# A minibinder against a winged helix-turn-helix regulator

The binder covers a largely helical patch on a winged helix-turn-helix transcriptional regulator from an unclassified Nakamurella. Alanines at the end of one target helix lie beside the phenylalanine, leucines, valines and proline of another helical stretch, forming a mostly nonpolar surface with polar residues at its margins.

Target sequence: MNPAEWISGDEGAVWVAYQRGSQLLERVIDQHLRESADLSHPEFEILSRLAAAPDGRLRMGALAALLVSPKTRLNYQINQLVARGLVTREPHPTDRRGLNTVITGEGTRVFLLAVPGLVQTVRAHVFGILTPGERSSLHTIMARIADNIDPGACL

Starting binder, 64 residues: SDDFKKALKELRKEAEEFFKKNGLSKHLRRIFSNAFRAASKSKDKKEGIKILKEAMKKFFKEFQ

Predicted structure:
Amino acid sequence: MNPAEWISGDEGAVWVAYQRGSQLLERVIDQHLRESADLSHPEFEILSRLAAAPDGRLRMGALAALLVSPKTRLNYQINQLVARGLVTREPHPTDRRGLNTVITGEGTRVFLLAVPGLVQTVRAHVFGILTPGERSSLHTIMARIADNIDPGACL
Amino acid sequence: SDDFKKALKELRKEAEEFFKKNGLSKHLRRIFSNAFRAASKSKDKKEGIKILKEAMKKFFKEFQ
Repeated sequence: MNPAEWISGDEGAVWVAYQRGSQLLERVIDQHLRESADLSHPEFEILSRLAAAPDGRLRMGALAALLVSPKTRLNYQINQLVARGLVTREPHPTDRRGLNTVITGEGTRVFLLAVPGLVQTVRAHVFGILTPGERSSLHTIMARIADNIDPGACL
Repeated sequence: SDDFKKALKELRKEAEEFFKKNGLSKHLRRIFSNAFRAASKSKDKKEGIKILKEAMKKFFKEFQ
């Protein structure tokens, strides 16, 4: 849906710019990750969160919350990573109903080798073209929007 | 061995200083710290450390 057709003036212009910019950035990031690591952007983010977690493991609920993702979509993505040997599933040590998703050594390797090119891509397309003031404003704007939608969530 | 642990500790320190110098986040440093710890505990310690060294070389190349 294109709100510029339903909302006129500066609100419509801002919405179109936001939507176009975010979609183009996502495309560039996803294309880079597919070419360099055979990962989608969501798969990279799953590996990132697991790699940062204690002992490389998180429960499905925690991972879903961190990624702001429905569990069904997340489960599908995790299954794709399991099929490639990048993550595994293990019983939770104290909750017999729960499963941990665990990054493997190969998953860590794939993730770590992909990070430098991703950082350079984001710098080239976002931070390299913004002033420090614009970076600060972007941070404030997006944090305010996120807090309005999900108050009290810690990031 | 002590030589292996010493080399691992020095590599970790070099990684941390590099990340700070190049404006890379504390989050990335934590990821490497976790990976170093996992490598030291794995059955395949030499392969794990080799992978980490290759990742560091790529980081140096991309930002140097």

The binder's second helix meets target A51, A52, A53, F111, L112 and V115, while its third helix and tail run along the target from R109 to V119. Every structure here is predicted, and every statement about binding is inferred from those structures without any measurement. Each mutant of the binder is made from the running best, initially the starting design, and compared with it.

## The binder's third helix and tail

The first mutant, I51V, shortens an isoleucine in the third helix that rests against target R109. The substitution is predicted to be neutral with respect to affinity. Valine still reaches R109, which suggests that the extra carbon of isoleucine contributes little. The starting design remains the running best.

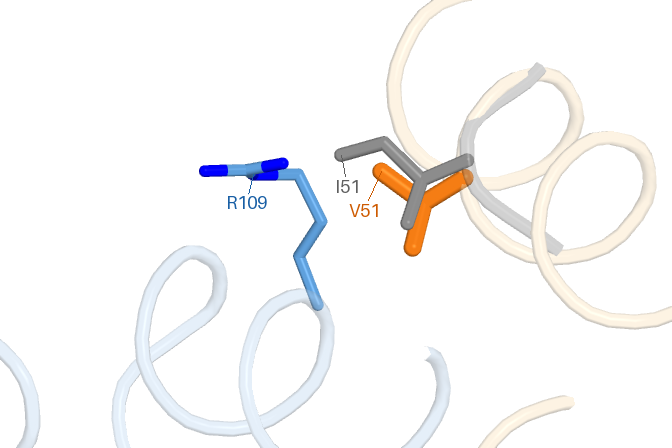
I51V beside target R109, with the old side chain in gray, the new one in orange and the target in blue. Dashes in these pictures mark polar contacts in a single prediction; some don't hold up in repeat predictions, and the text doesn't count them.

F59L and F63T together remove two aromatic rings, F59 lying against target V115 and P116, and F63 against P116 and V119. For this mutant, we would expect weaker binding than the running best's. It has no reliable modelled position on the target and is set aside. Lost nonpolar coverage around P116 is a plausible cause, though the pairing leaves each mutation's share unclear.

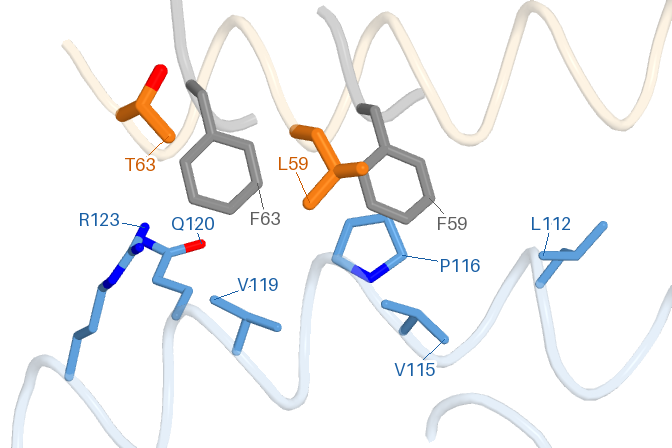
F59L and F63T with target L112, V115, P116, V119, Q120 and R123.

F59L alone replaces the ring over target V115 and P116 while retaining binder F63. The prediction is that this is probably a worse binder. Its placement is again uncertain, so changing position 59 is enough to do harm. Aromatic faces often stack well on proline, and leucine may be a poor substitute in that role. F59 stays.

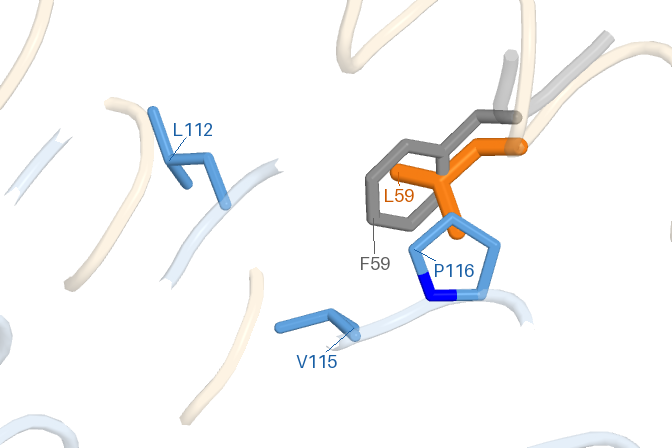
F59L with target L112, V115 and P116.

## The nonpolar face around target L112 and V115

L28F enlarges a second-helix leucine that touches target V115, and F63Q puts an amide in place of the ring against target P116 and V119. Together the mutations compromise predicted affinity, and neither is kept. No dependable complex emerges. Crowding at position 28 and loss of hydrophobic surface at position 63 are both possible explanations.

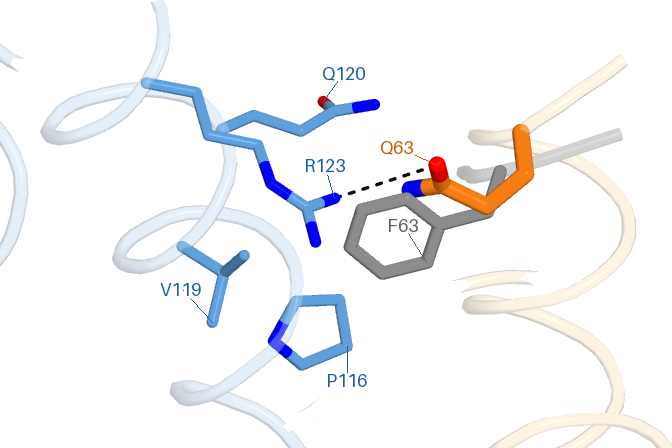
F63Q with target P116, V119, Q120 and R123.

A35T alters a second-helix alanine that only grazes target T108 and L112. The substitution reduces predicted affinity, so alanine stays. The mutant cannot be placed with confidence, leaving no contacts to interpret. Threonine is larger and less favorable in a helix than alanine, and either property might matter.

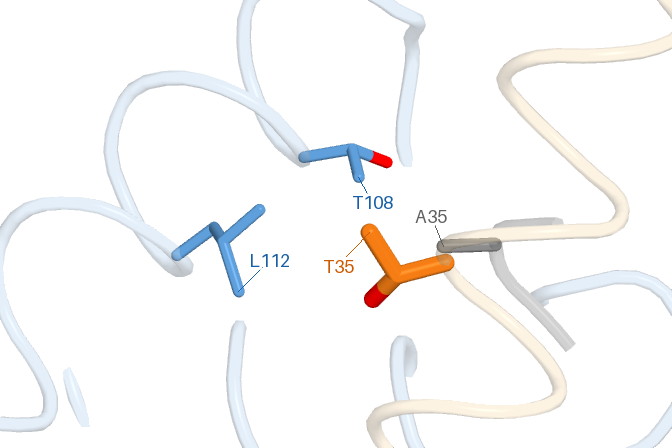
A35T with target T108 and L112.

L28Y exchanges the leucine against target V115 for tyrosine. We would expect this mutant to bind more weakly than the running best, and it is dropped. Its bound geometry is unresolved. As the mutant containing L28F also suggests, an aromatic ring may fit poorly in the space that leucine occupies.

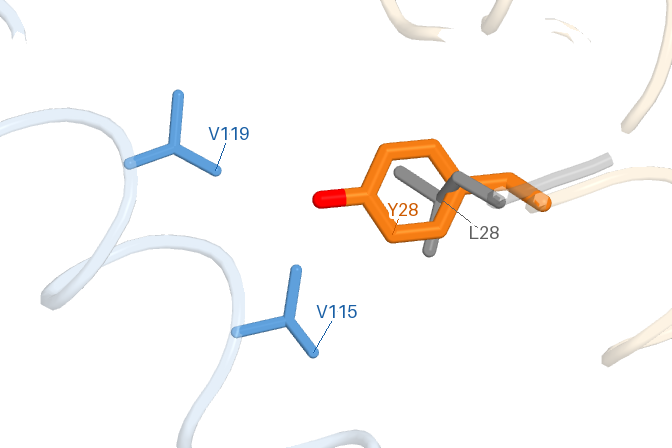
L28Y with target V115 and V119.

F59V puts a small, branched side chain in place of the ring on target V115 and P116. As modelled, this is probably a worse binder, and it finds no well-defined seat on the target. Both leucine and valine fall short here, consistent with a need for the breadth or reach of phenylalanine, which is retained.

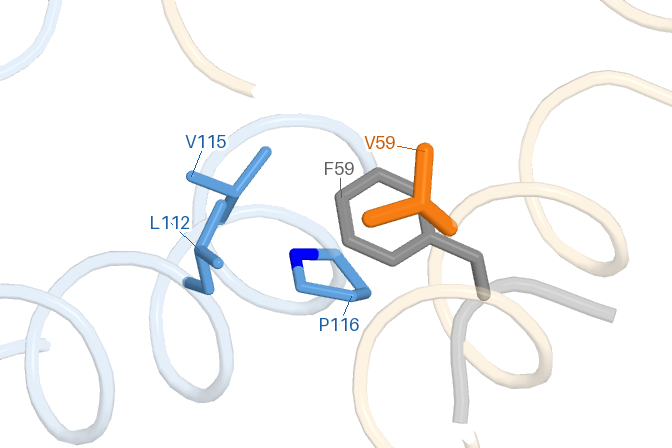
F59V with target L112, V115 and P116.

## The patch around target A51 and A52

I31M and F32Y change neighbors in the second helix, where I31 contacts target A51, A52 and F111, and F32 contacts target L112. The mutations compromise computed affinity and are discarded. Without a trustworthy complex, one can only suggest that methionine is too long or that the tyrosine hydroxyl is ill suited to nonpolar surroundings.

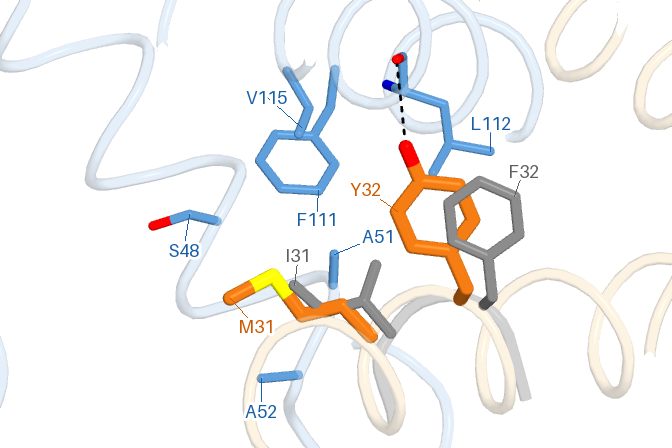
I31M and F32Y with target S48, A51, A52, F111, L112 and V115.

L24I changes a loop residue with no lasting target contact, while I31Q makes the side chain against target A51, A52 and F111 polar. The substitutions reduce predicted affinity, and neither is retained. The binding arrangement is uncertain. Burying an amide among nonpolar groups would be costly, although an effect of the loop mutation cannot be excluded.

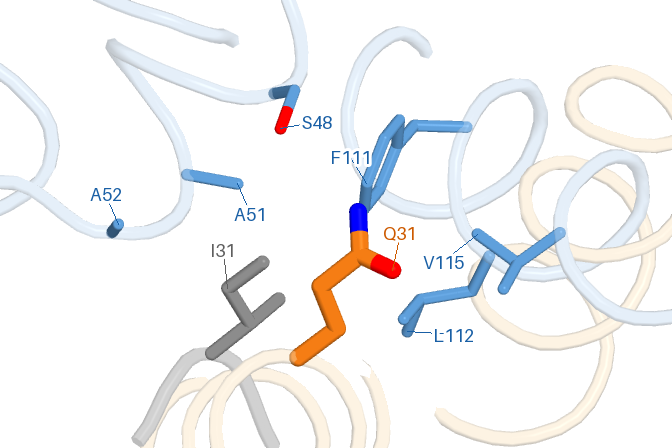
I31Q, laid onto the earlier design's pose, with target S48, A51, A52, F111, L112 and V115.

L28Y is next paired with N34D. Binder L28 touches target V115, and N34 hydrogen bonds to the backbone of target A51, A52 and A53. We would expect binding to be weaker than the running best's, and the pair is dropped. No convincing placement is found. Aspartate cannot donate hydrogen bonds to backbone carbonyls as asparagine can, but L28Y is unfavorable alone, so the cost of N34D is unknown.

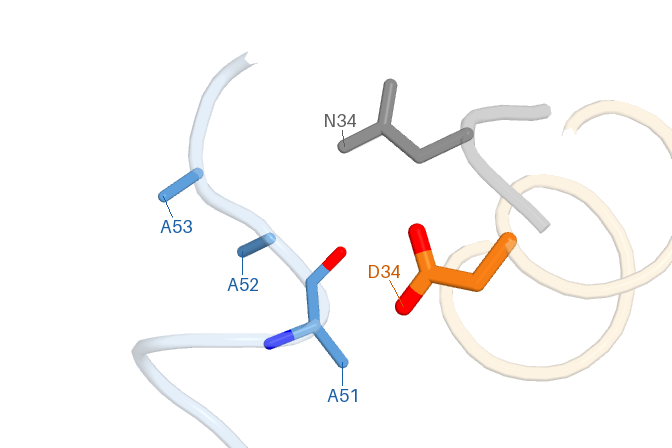
N34D, laid onto the earlier design's pose, with target A51, A52 and A53.

E16Q neutralizes a first-helix residue with no persistent target contact, and I31V trims the side chain against target A51, A52 and F111. By prediction this is probably a far better binder, and it becomes the running best, carrying both mutations forward.

V31 keeps those partners and adds target L112, while Q16 still makes no steady contact. Binder H27 now hydrogen bonds to the backbone of target S48 and leans on A52, and binder L28 reaches target F111, although F63 leaves target V119. A smaller residue at position 31 may let the second helix settle closer, but neither mutation is tested alone.

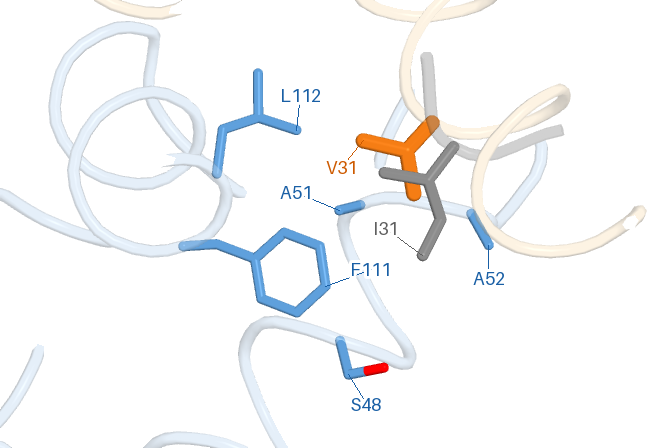
I31V with target S48, A51, A52, F111 and L112.

## The polar rim and the nonpolar center

K58R and E62I alter the third helix, where K58 lies against target L113 and E62 against target P116. The mutations compromise predicted affinity and are not adopted. R58 hydrogen bonds to the L113 backbone and touches L113 and P116, I62 meets target P116 and Q120, and binder E54 gains L113. However, binder L28 loses target F111 and V115, and V31 loses target L112. The gains along the third helix may come at the expense of the second helix's fit.

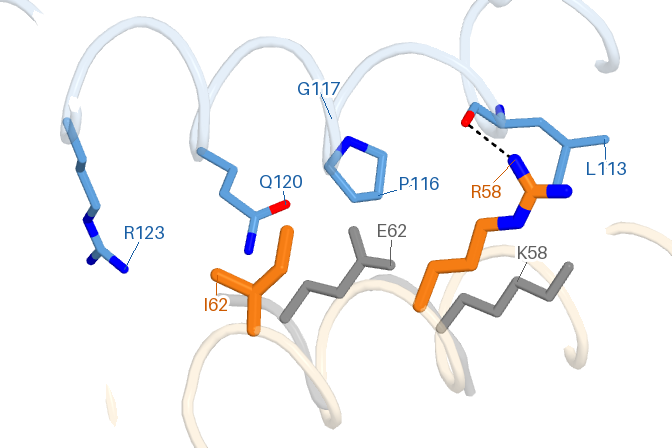
K58R and E62I, with the old binder laid onto the new pose, beside target L113, P116, G117, Q120 and R123.

N34S shortens the residue that hydrogen bonds to the backbone of target A51, A52 and A53. The substitution greatly reduces predicted affinity. Serine bonds only to A53, and binder L28 slips off target F111. The longer amide of asparagine probably spans this helix end in a way that a hydroxyl cannot, and N34 is kept.

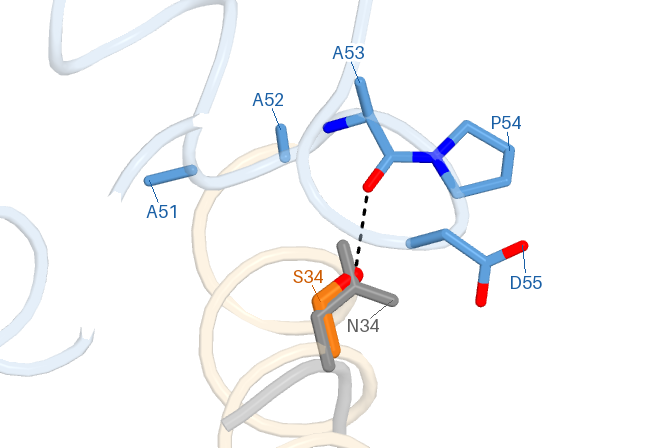
N34S with target A51, A52, A53, P54 and D55.

R30L and F32L introduce leucines where the binder's arginine rests on target A52 and its phenylalanine on target L112. We would expect binding to be much weaker than the running best's, so both original residues stay. L30 merely brushes target A51 and A52, while L32 still meets L112. Binder F59 loses L112, and F63 regains target V119. Reduced reach at either mutated position could be responsible.

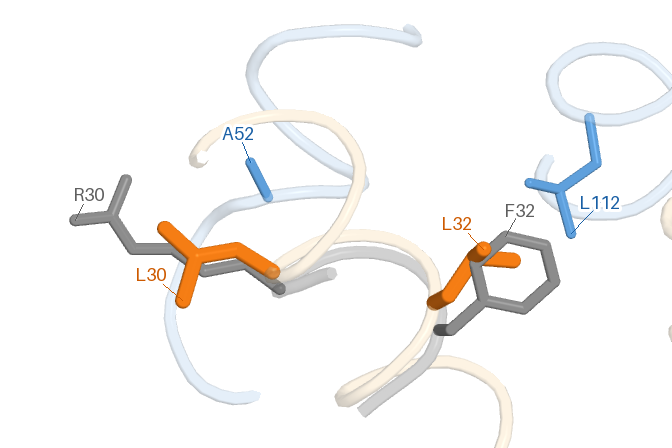
R30L and F32L with target A52 and L112.

V31L lengthens the side chain seated among target A51, A52, F111 and L112. The modelled mutant is probably a far worse binder, and it has no reliable bound position. Because leucine is also hydrophobic, the likely problem is size or shape, with the site preferring the compact valine. V31 remains.

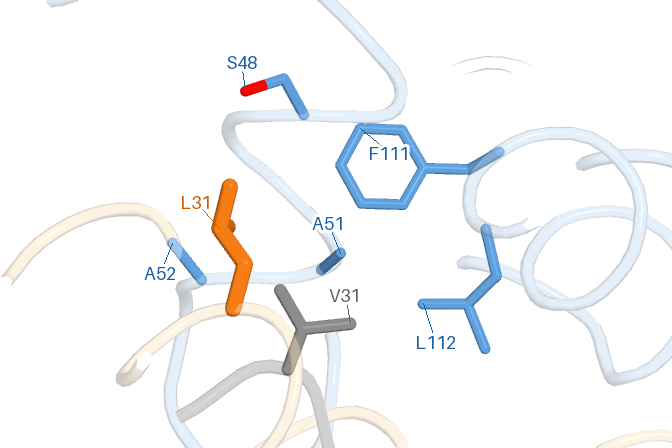
V31L with target S48, A51, A52, F111 and L112.

Q64Y replaces the binder's last residue, which has no stable target contact in the running best. The mutation compromises predicted affinity and is left behind. Tyrosine makes no stable contact either, so the contacts do not explain this result.

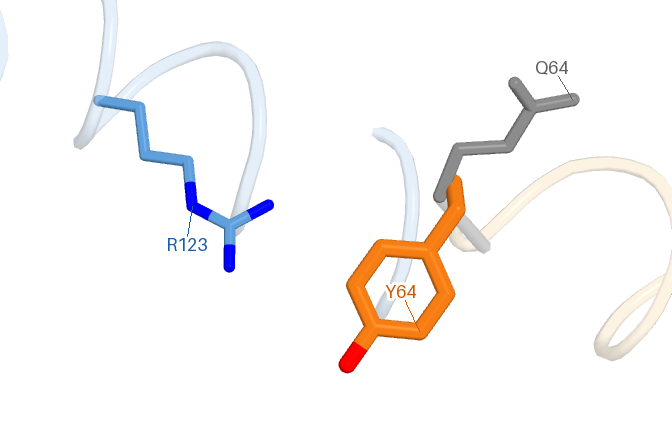
Q64Y with target R123.

## The target helix from T108 to V115

A55I enlarges a third-helix alanine that touches target R109. The substitution greatly enhances predicted affinity and joins E16Q and I31V in the running best.

I55 lies against target L112 and L113, plausibly filling nonpolar space that alanine leaves open. Its neighbor E54 forms a salt bridge with target R109 and touches L113, and binder F63 recovers target V119. Binder L28 gives up target F111, and E62 gives up target P116. The closer match to the two leucines, together with the new charge pair, appears to outweigh these losses.

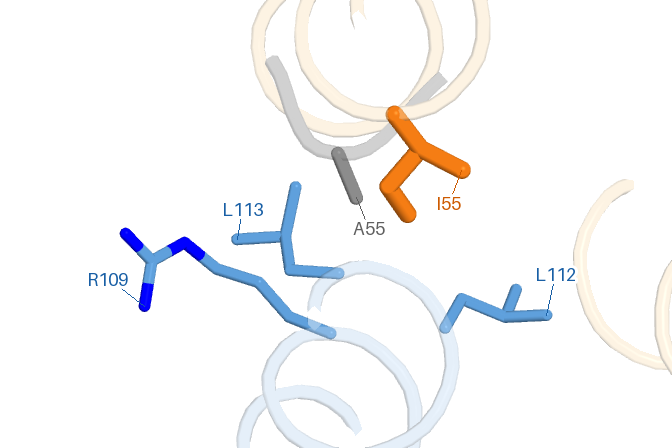
A55I with target R109, L112 and L113.

A35M extends the alanine that lies just within reach of target T108 and L112. For this mutant, we would expect weaker binding than the running best's. Methionine packs against both residues, and binder L28, I55 and E62 gain target F111, R109 and P116, respectively. Yet binder I51 loses R109, and E54 loses its salt bridge and its contact with target L113. Taken with A35T, this suggests that added bulk here disturbs the surrounding fit. Alanine stays.

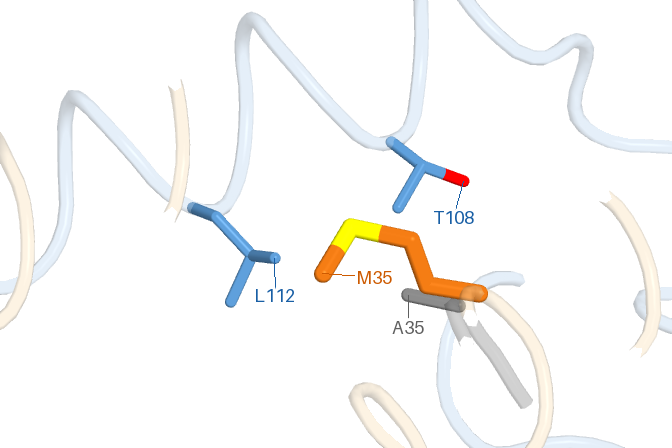
A35M with target T108 and L112.

V31W and Q64Y introduce two large aromatic residues. V31 sits among target A51, A52, F111 and L112, and Q64 now has a backbone hydrogen bond to target R123. The mutations severely compromise predicted affinity and are rejected. W31 keeps valine's partners, adds target V115 and bonds to the backbone of target S48, but binder H27 loses its hold on S48 and A52. Y64 has no steady contact. Tryptophan may displace H27, although Q64Y was unfavorable alone and may share the blame.

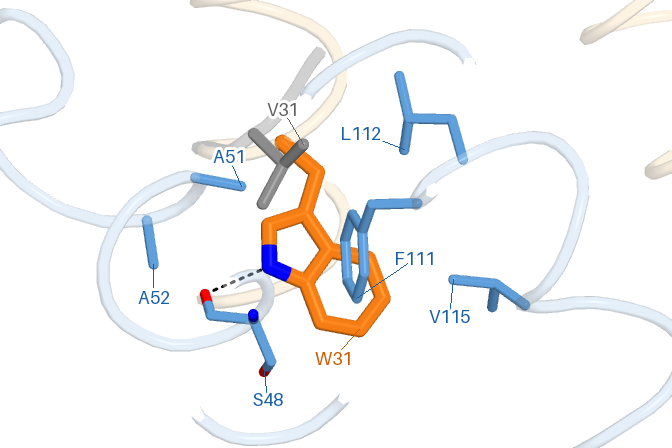
V31W with target S48, A51, A52, F111, L112 and V115.

## The interface as a whole

The best design overall carries E16Q, I31V and A55I, and is predicted to bind far better than the start, with a confidently modelled interface.

Final sequence: SDDFKKALKELRKEAQEFFKKNGLSKHLRRVFSNAFRAASKSKDKKEGIKILKEIMKKFFKEFQ

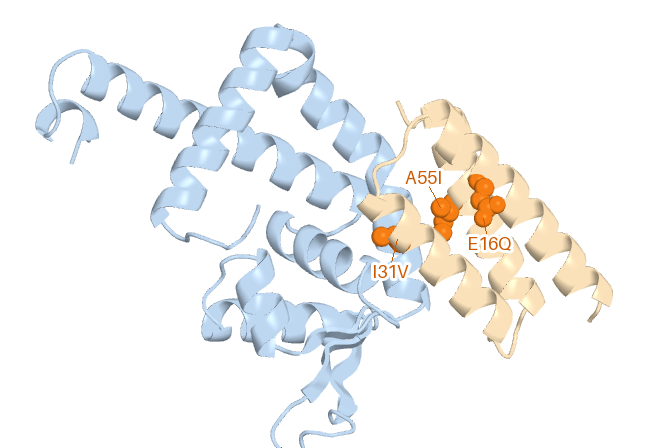
The whole final complex, with the target in pale blue, the binder in pale orange and the side chains changed by E16Q, I31V and A55I as orange spheres.

The predictions favor a hydrophobic center in which each side chain is sized to its site. Binder position 31 suits a compact valine among target A51, A52, F111 and L112, whereas position 55 benefits from isoleucine's bulk against target L112 and L113. Position 59 favors phenylalanine over target L112, V115 and P116, position 28 leucine against V115, and position 35 alanine. Binder R30, F32 and F63 add packing, though each is changed only alongside another mutation, and position 51 tolerates valine in the starting design.

Around this center, the predictions favor asparagine at binder position 34, bonding to the backbone of target A51 and A53. The final model also pairs binder H27 with target S48 and binder E54 with target R109, although neither is mutated directly. The changes to avoid are larger or polar residues at position 31, added bulk at 35, aromatic rings at 28, smaller aliphatic residues at 59, a shortened side chain at 34 and tyrosine at 64. Extra contacts at one position are a poor guide to predicted affinity when they loosen the fit elsewhere.